# A nanobody against the PspA-associated protein PspAA

The starting design is a 122-residue nanobody set against two helices and a neighboring strand of PspAA, from Aciditerrimonas ferrireducens.

Target sequence: MIVRILGEGPYEVPDEEDRALGELDGQLEAAIEAGDQTRLDEVLGALLERVRAQGRALPADDLRPSDLVLPHEGSTVAELRALLAEGATPSGLATEP

Starting nanobody: QVQLQESGGGLVQAGDSLRLSCTTSGSSFSFLNMGWFRQAPGEEREFGASIGVFGFTDYADSVKGRFTISRDNAKNTVYLQMNSLKAEDTAVYYCAARPPSSGDRRTGYQYWGQGTQVTVSS

Computed backbone of the complex, before any changes:
């Protein structure tokens, strides 16, 4: 699978990691929902460390679609909530039909 | 206030491929966990596949390796690519959505499409 870390780049991660990455992704979503910055920092750090350790860094010009796009270290609950809500922002909807 | 519309269903032969689409209208596609469910005649609706807000996927064992879920946030669309179709895949396929949450990703779907028929003849 191709995992992209924003601000860092793409990694090729063995498919055997799907279960471990899925568990960390669920914990990440839960930490954002709970507004728990400390837990977010822990889970995101563990998730990114695992991608870097188990994956192979790809060239920056590798344009293959990513299967997973992860935020950078230091992302805040507020930033991620805003990013996740971006597709539904009231100000952005004026471009429909 | 999320509305979901499936398309791409039809009649195909065993071994064929088919791609379903589901578009959202009204709001928040990028903020939703998206899924595909199916229901064969006389059976309960069952989980097929899901995709999270960061792109993590989950598949039922019966479709893993043959079906691929994907999302295109720019088009407010989720896809189900179905390869190596079997007669057992004959069902109405429903697009579904839920907000992000911890726990079981196969439950808690609050928004549903009307369904699209897929029929696989042998």
């Amino acid at each position: 699978m191709i995992v992209r870390i924003l601000g860092e780049g793409p990694y090729e991660v063995p498919d055997e990691e799907d279960r471990a990455l899925g568990e960390l992704d669920g914990q990440l979503e839960a930490a954002i929902e709970a507004g728990d910055q400390t837990r977010l920092d822990e889970v995101l750090g563990a998730l990114l460390e695992r991608v870097r350790a188990q994956g192979r860094a790809l060239p920056a010009d590798d344009l293959r679609p990513s299967d997973l796009v992860l935020p950078h270290e230091g992302s805040t609950v507020a930033e991620l909530r805003a990013l996740l809500a971006e597709g539904a922002t009231p100000s952005g909807l004026a471009t429909e039909p | 206030q999320v509305q979901l519309q499936e398309s791409g269903g039809g009649l195909v032969q065993a071994g064929d491929s088919l791609r379903l689409s589901c578009t959202t209208s009204g709001s928040s596609f990028s903020f939703l966990n998206m899924g595909w469910f199916r229901q064969a005649p006389g059976e309960e609706r069952e989980f097929g596949a899901s995709i999270g807000v960061f792109g993590f996927t989950d598949y039922a064992d019966s479709v893993k390796g043959r079906f691929t879920i994907s999302r295109d946030n720019a088009k407010n669309t989720v896809y189900l690519q179905m390869n190596s179709l079997k007669a057992e895949d004959t069902a109405v396929y429903y697009c579904a959505a839920r907000p992000p949450s911890s726990g079981d990703r196969r439950t808690g779907y609050q928004y549903w499409g009307q369904g699209t028929q897929v029929t696989v003849s042998s």

Numbering runs sequentially along each chain, not by an antibody scheme. The structures and outcomes here come from a structural model: they are plausible predictions that nobody has measured.

The nanobody's CDR2 lies along an acidic helix, with F56 against target D18, L21, G22 and D25. Binder F54 settles among target L28, E29, I32, P71 and L84, and its backbone hydrogen-bonds to that of V69 in the strand. Binder V53 and F31 also lean on L84, in the second helix, while R105 of CDR3 forms salt bridges with target D25 and E29.

## CDR2 and CDR3 along the acidic helix

The first step, S to R at position 101 with R to S at position 105, is expected to weaken binding. Serine cannot reproduce the salt bridges of R105, and the new arginine sits where the binder only grazed target E33. The model cannot place this variant reliably, so that explanation is an inference.

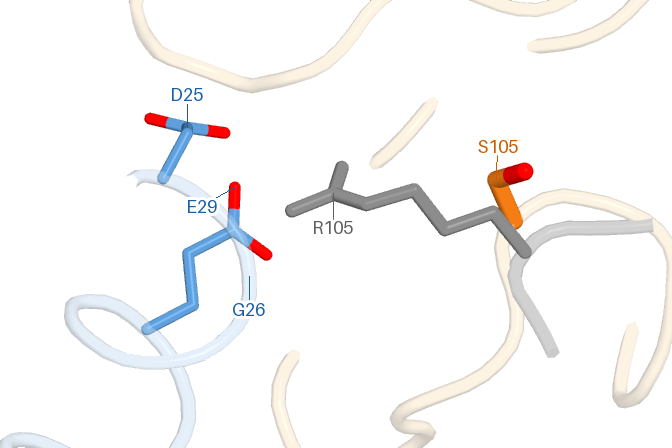
R to S at position 105, laid onto the earlier pose near D25, G26 and E29, with the old side chain gray, the new one orange and target residues blue. The close-ups each come from a single predicted structure, whose polar contacts are dashed; the discussion ignores those that don't recur across predictions.

With F to G at position 56 and R to P at position 105, predicted binding is lower than for the starting design. One replacement strips a ring off the helix and the other removes the charge facing target D25 and E29. No dependable pose emerges.

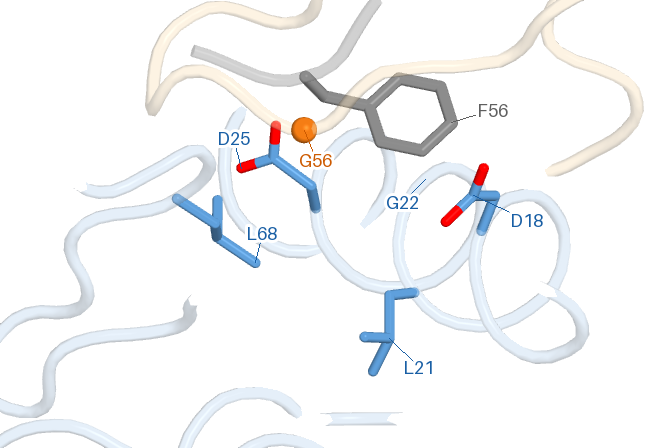
F to G at position 56, with target D18, L21, G22 and D25.

Following F to T at position 56 and R to H at position 105, the binder is predicted to bind far more weakly. Its placement is again uncertain. Threonine covers less than phenylalanine, and histidine is shorter than arginine and mostly neutral, so either could be responsible.

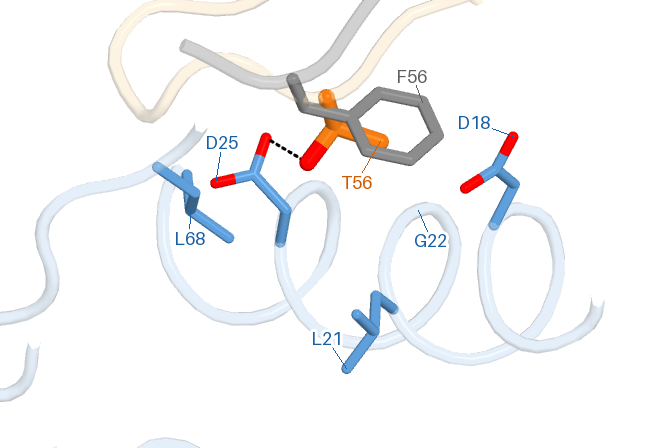
F to T at position 56, with target D18, L21, G22 and D25.

F to A at position 54 with F to W at position 56 is classed by the model as strongly affinity-reducing, with no settled pose. Alanine would vacate the hydrophobic patch around target L28 and I32, though the bulky tryptophan may also fit poorly. The starting design still stands.

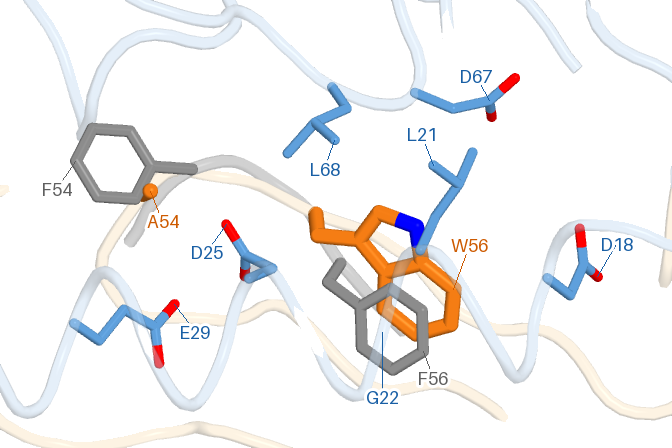
F to A at position 54 and F to W at position 56, with target D18, G22, D25, E29 and L68.

F to Y at position 56 with S to G at position 102 is expected to improve binding. Tyrosine keeps a ring against target D18 and G22 and adds hydrogen bonds to D18's side chain and backbone, a natural use of a hydroxyl. G102 only skims the helix, like the serine before it, while framework N73 gains contact with target G87. Both replacements carry forward, with the credit unresolved.

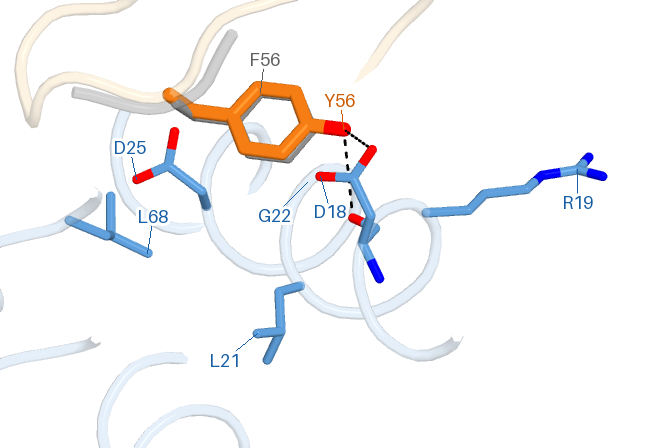
F to Y at position 56, with target D18, L21, G22 and D25.

For F to G at position 31 with Y to N at position 56, computed binding is far below the best design so far. F31 had been resting on target I32, E33 and L84, and Y56 on D18 and G22. Losing both rings plausibly explains why the model finds no clear docking.

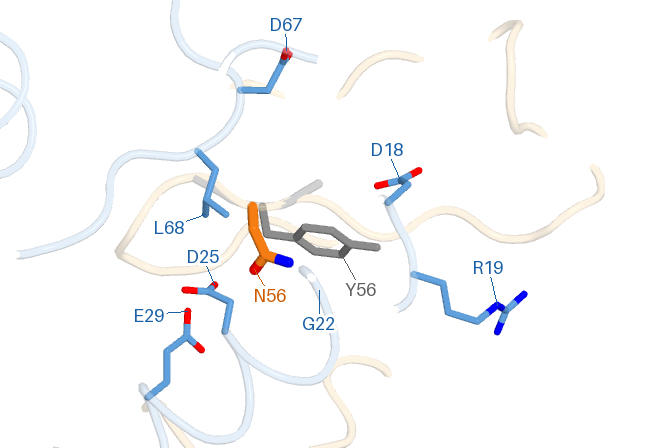
Y to N at position 56, with target D18, G22 and D25.

Following V to L at position 53 and R to Y at position 105, the modelled binder holds the target far more strongly. Leucine keeps valine's contacts with target E29 and L84, including the backbone hydrogen bond to E29. Y105 gives up the salt bridges but lies on target G26, hydrogen-bonding to its backbone and to D25. Glycine leaves a helix surface open, which probably suits a flat ring. Binder F31 also shifts toward target R81 and A85, and P100 meets E33. Both replacements are kept.

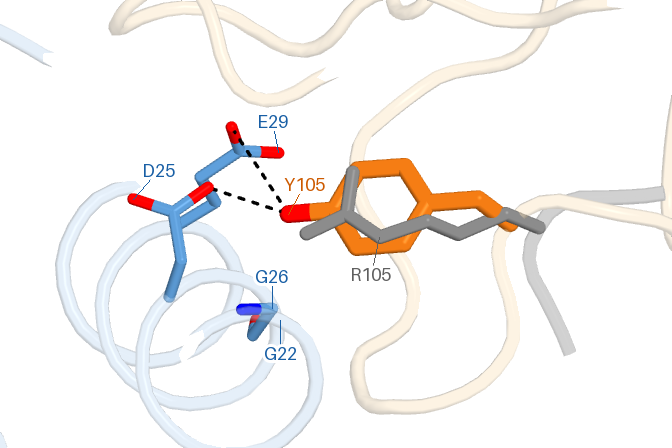
R to Y at position 105, with target G22, D25, G26 and E29.

## The hydrophobic patch and the edge around E33

F to M at position 54 with G to N at position 103 falls in the predicted affinity-reducing class. Methionine rests only on target D25, abandoning the hydrophobic patch and the backbone bond to V69. N103 picks up target E23, apparently too little to compensate.

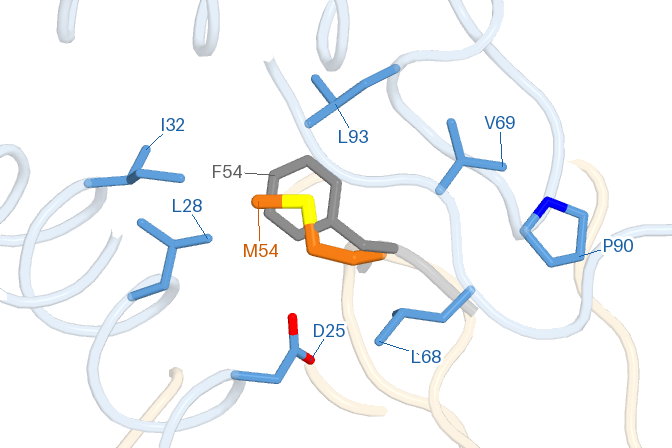
F to M at position 54, with target D25, L28, I32 and V69.

F to R at position 31 with P to S at position 99 is expected to strengthen binding. The arginine trades phenylalanine's packing on target L84 and A85 for a salt bridge with E33, while staying against R81 despite their like charges. S99, like the proline, hardly reaches E33, and binder N73 takes over from S30 in hydrogen-bonding to L84's backbone. The salt bridge is the likeliest gain, and this pair joins the best design so far.

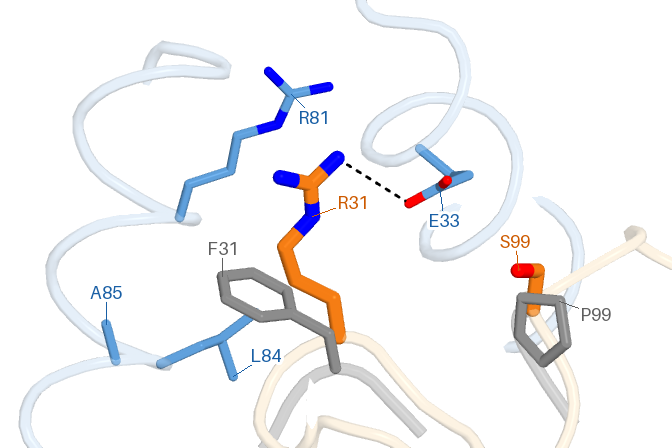
F to R at position 31 and P to S at position 99, with target E33, R81, L84 and A85.

Predicted binding for G to A at position 52 with S to D at position 101 is about level with the best design so far. Both positions stay at the fringe, 52 near target E29 and 101 near A30. Neither replacement is adopted.

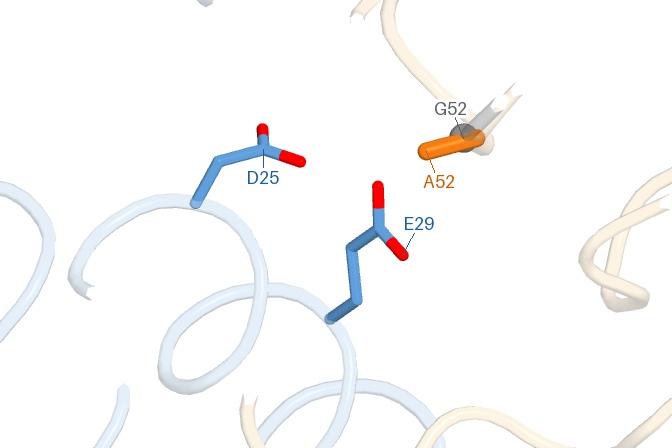
G to A at position 52, with target D25 and E29.

## The loops between D18 and L84

Following L to V at position 53 and Y to F at position 56, binding is computed to be much weaker. These reversions shorten the side chain against target E29 and L84 and remove the hydroxyl facing D18. With no trustworthy pose, this step alone cannot separate them.

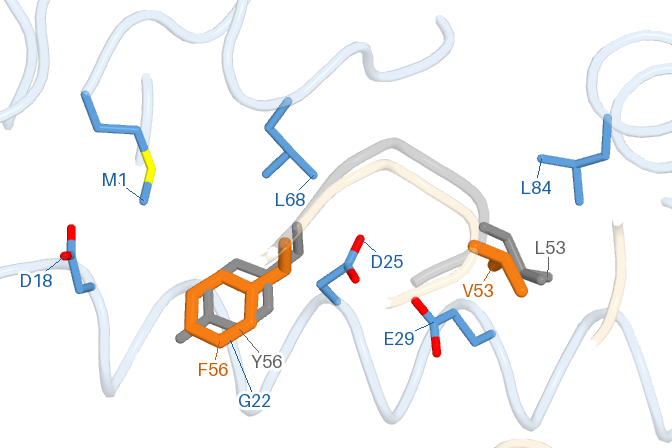
L to V at position 53 and Y to F at position 56, with target D18, G22, E29 and L84.

The model classes P to L at position 100 with Y to H at position 105 as sharply affinity-reducing. L100 keeps contact with target E29 and adds E33. H105, however, only hydrogen-bonds to the backbone of G22, losing tyrosine's packing along the helix and its bonds to D25 and G26. The smaller ring is the more obvious suspect.

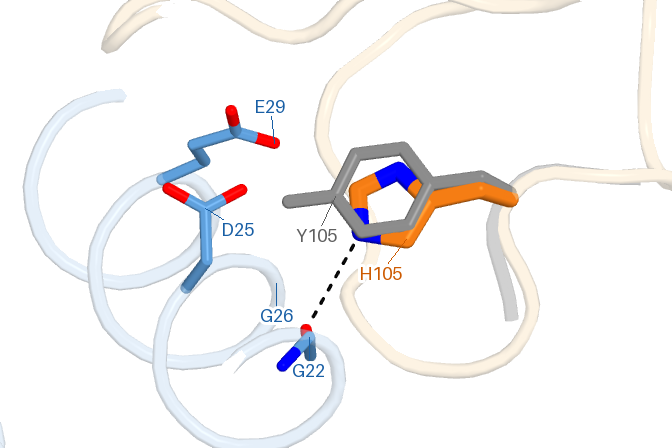
Y to H at position 105, with target G22, D25, G26 and E29.

S to G at position 30 with Y to V at position 56 is expected to weaken binding. Valine packs against target G22, D25 and L68 but leaves D18 behind. G30 largely lets go of target L84, and binder N73 loses its hydrogen bond there, so both ends of the site may suffer.

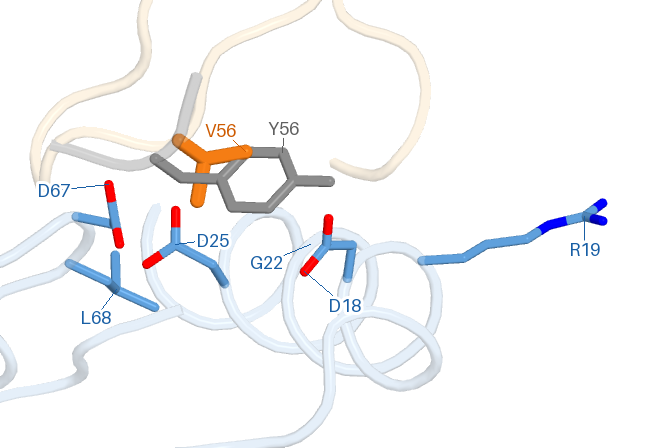
Y to V at position 56, with target D18, G22, D25 and L68.

With R to W at position 31 and Y to H at position 56, predicted binding is far lower. Histidine preserves the hydrogen bonds to target D18, though not the packing on it. Tryptophan covers target I32, R81 and L84 but forfeits the E33 salt bridge, and binder L53 and N73 lose their contacts with L84. Keeping the D18 bonds is evidently not enough.

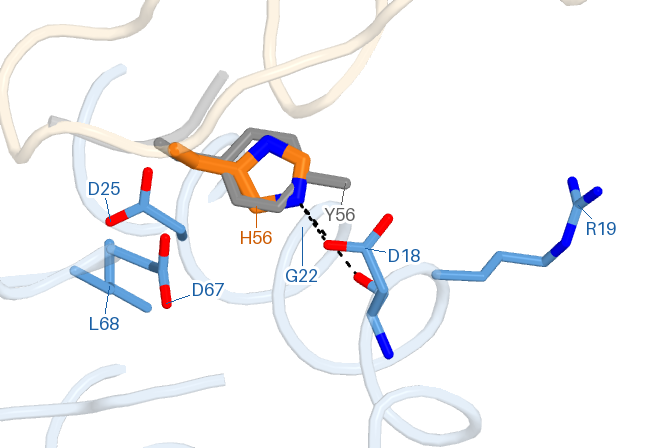
Y to H at position 56, with target D18, G22 and D25.

Following Y to Q at position 56 and S to D at position 101, the binder is predicted to bind much more weakly, and its pose is uncertain. D101 was tolerated earlier, which points to glutamine: it can hydrogen-bond, but has no ring to lay on target G22.

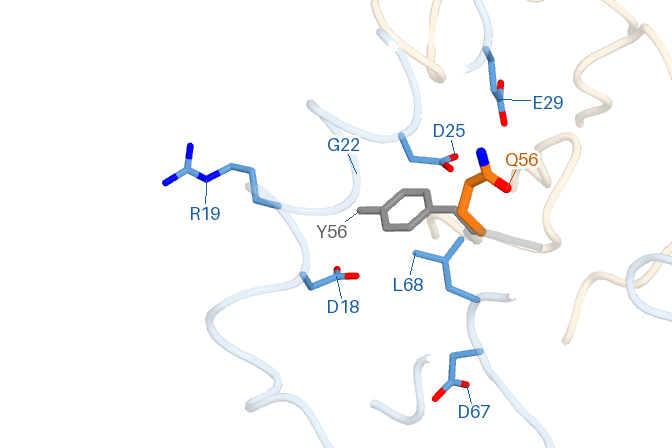
Y to Q at position 56, laid onto the earlier pose near target D18, G22 and D25.

Y to F at position 56, again with S to D at position 101, is computed to be roughly affinity-neutral and is not adopted. Phenylalanine loses the hydrogen bonds but packs on target M1, D18 and G22. Comparison with the glutamine variant suggests that the ring matters more than the hydroxyl. It also implicates the loss of L53 in the earlier double reversion.

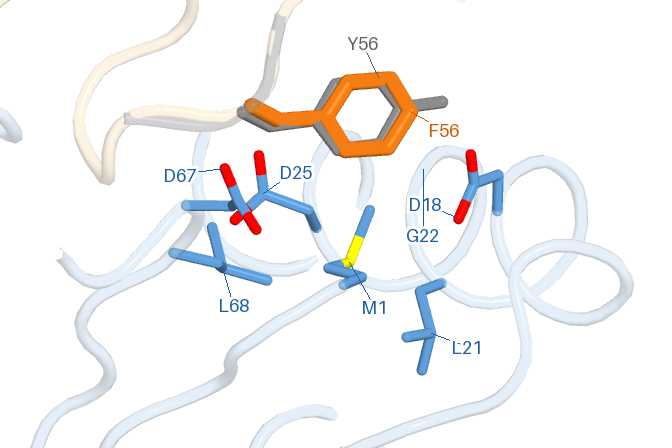
Y to F at position 56, with target M1, D18 and G22.

R to D at position 31 with P to R at position 100 is expected to weaken binding greatly. Aspartate would face target E33 with a like charge, and arginine replaces a compact proline resting on E29. Both explanations are tentative, since the model cannot settle on a complex.

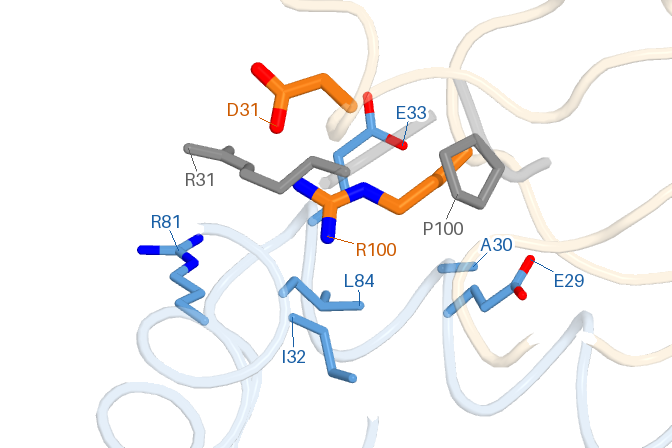
R to D at position 31 and P to R at position 100, with target E29, E33 and R81.

Predicted binding for G to L at position 55 with P to S at position 100 is far below the best design so far. The contacts do not explain it: S100 still rests on target E29, and L55, like the glycine, only brushes the region around D67. Altered loop geometry is possible, as glycine and proline both shape the backbone.

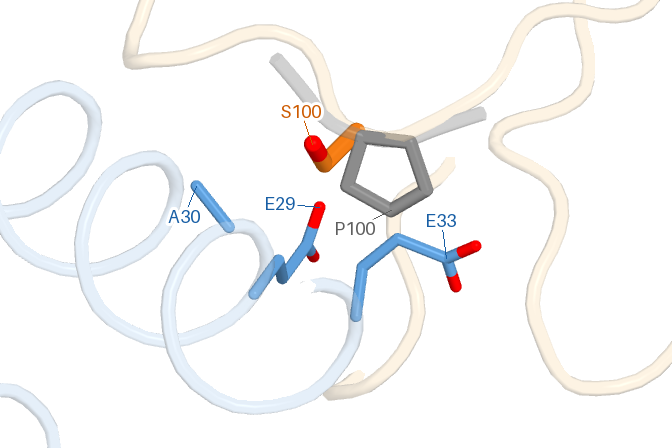
P to S at position 100, with target E29, A30 and E33.

## What this surface wants

The best design overall carries R31, L53, Y56, S99, G102 and Y105. It is predicted to bind far better than the starting design, with a confidently modelled interface.

Final nanobody: QVQLQESGGGLVQAGDSLRLSCTTSGSSFSRLNMGWFRQAPGEEREFGASIGLFGYTDYADSVKGRFTISRDNAKNTVYLQMNSLKAEDTAVYYCAARSPSGGDYRTGYQYWGQGTQVTVSS

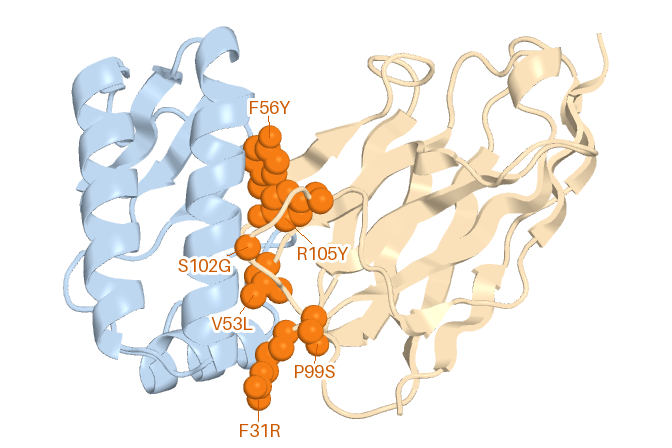
The final complex, with the target pale blue, the binder pale orange and side chains that differ from the start as orange spheres.

The predictions favor aromatic rings along the acidic helix: tyrosine or phenylalanine at binder position 56 against target D18 and G22, and tyrosine at 105 over G22 and G26, bonding to D25. They favor F54 in the patch formed by target L28, I32, P71 and L84, with L53 beside it. Positive charge appears useful at binder position 31, opposite target E33, but dispensable at 105 once tyrosine and L53 are present.

The predictions argue against small or non-aromatic residues at binder positions 54 and 56, histidine at 56 or 105, and an acid at 31. Binder G55 and P100 are safest left alone, while 52 and 101 tolerate the modest changes tried together. Because every step pairs two replacements, these preferences for single positions remain inferences.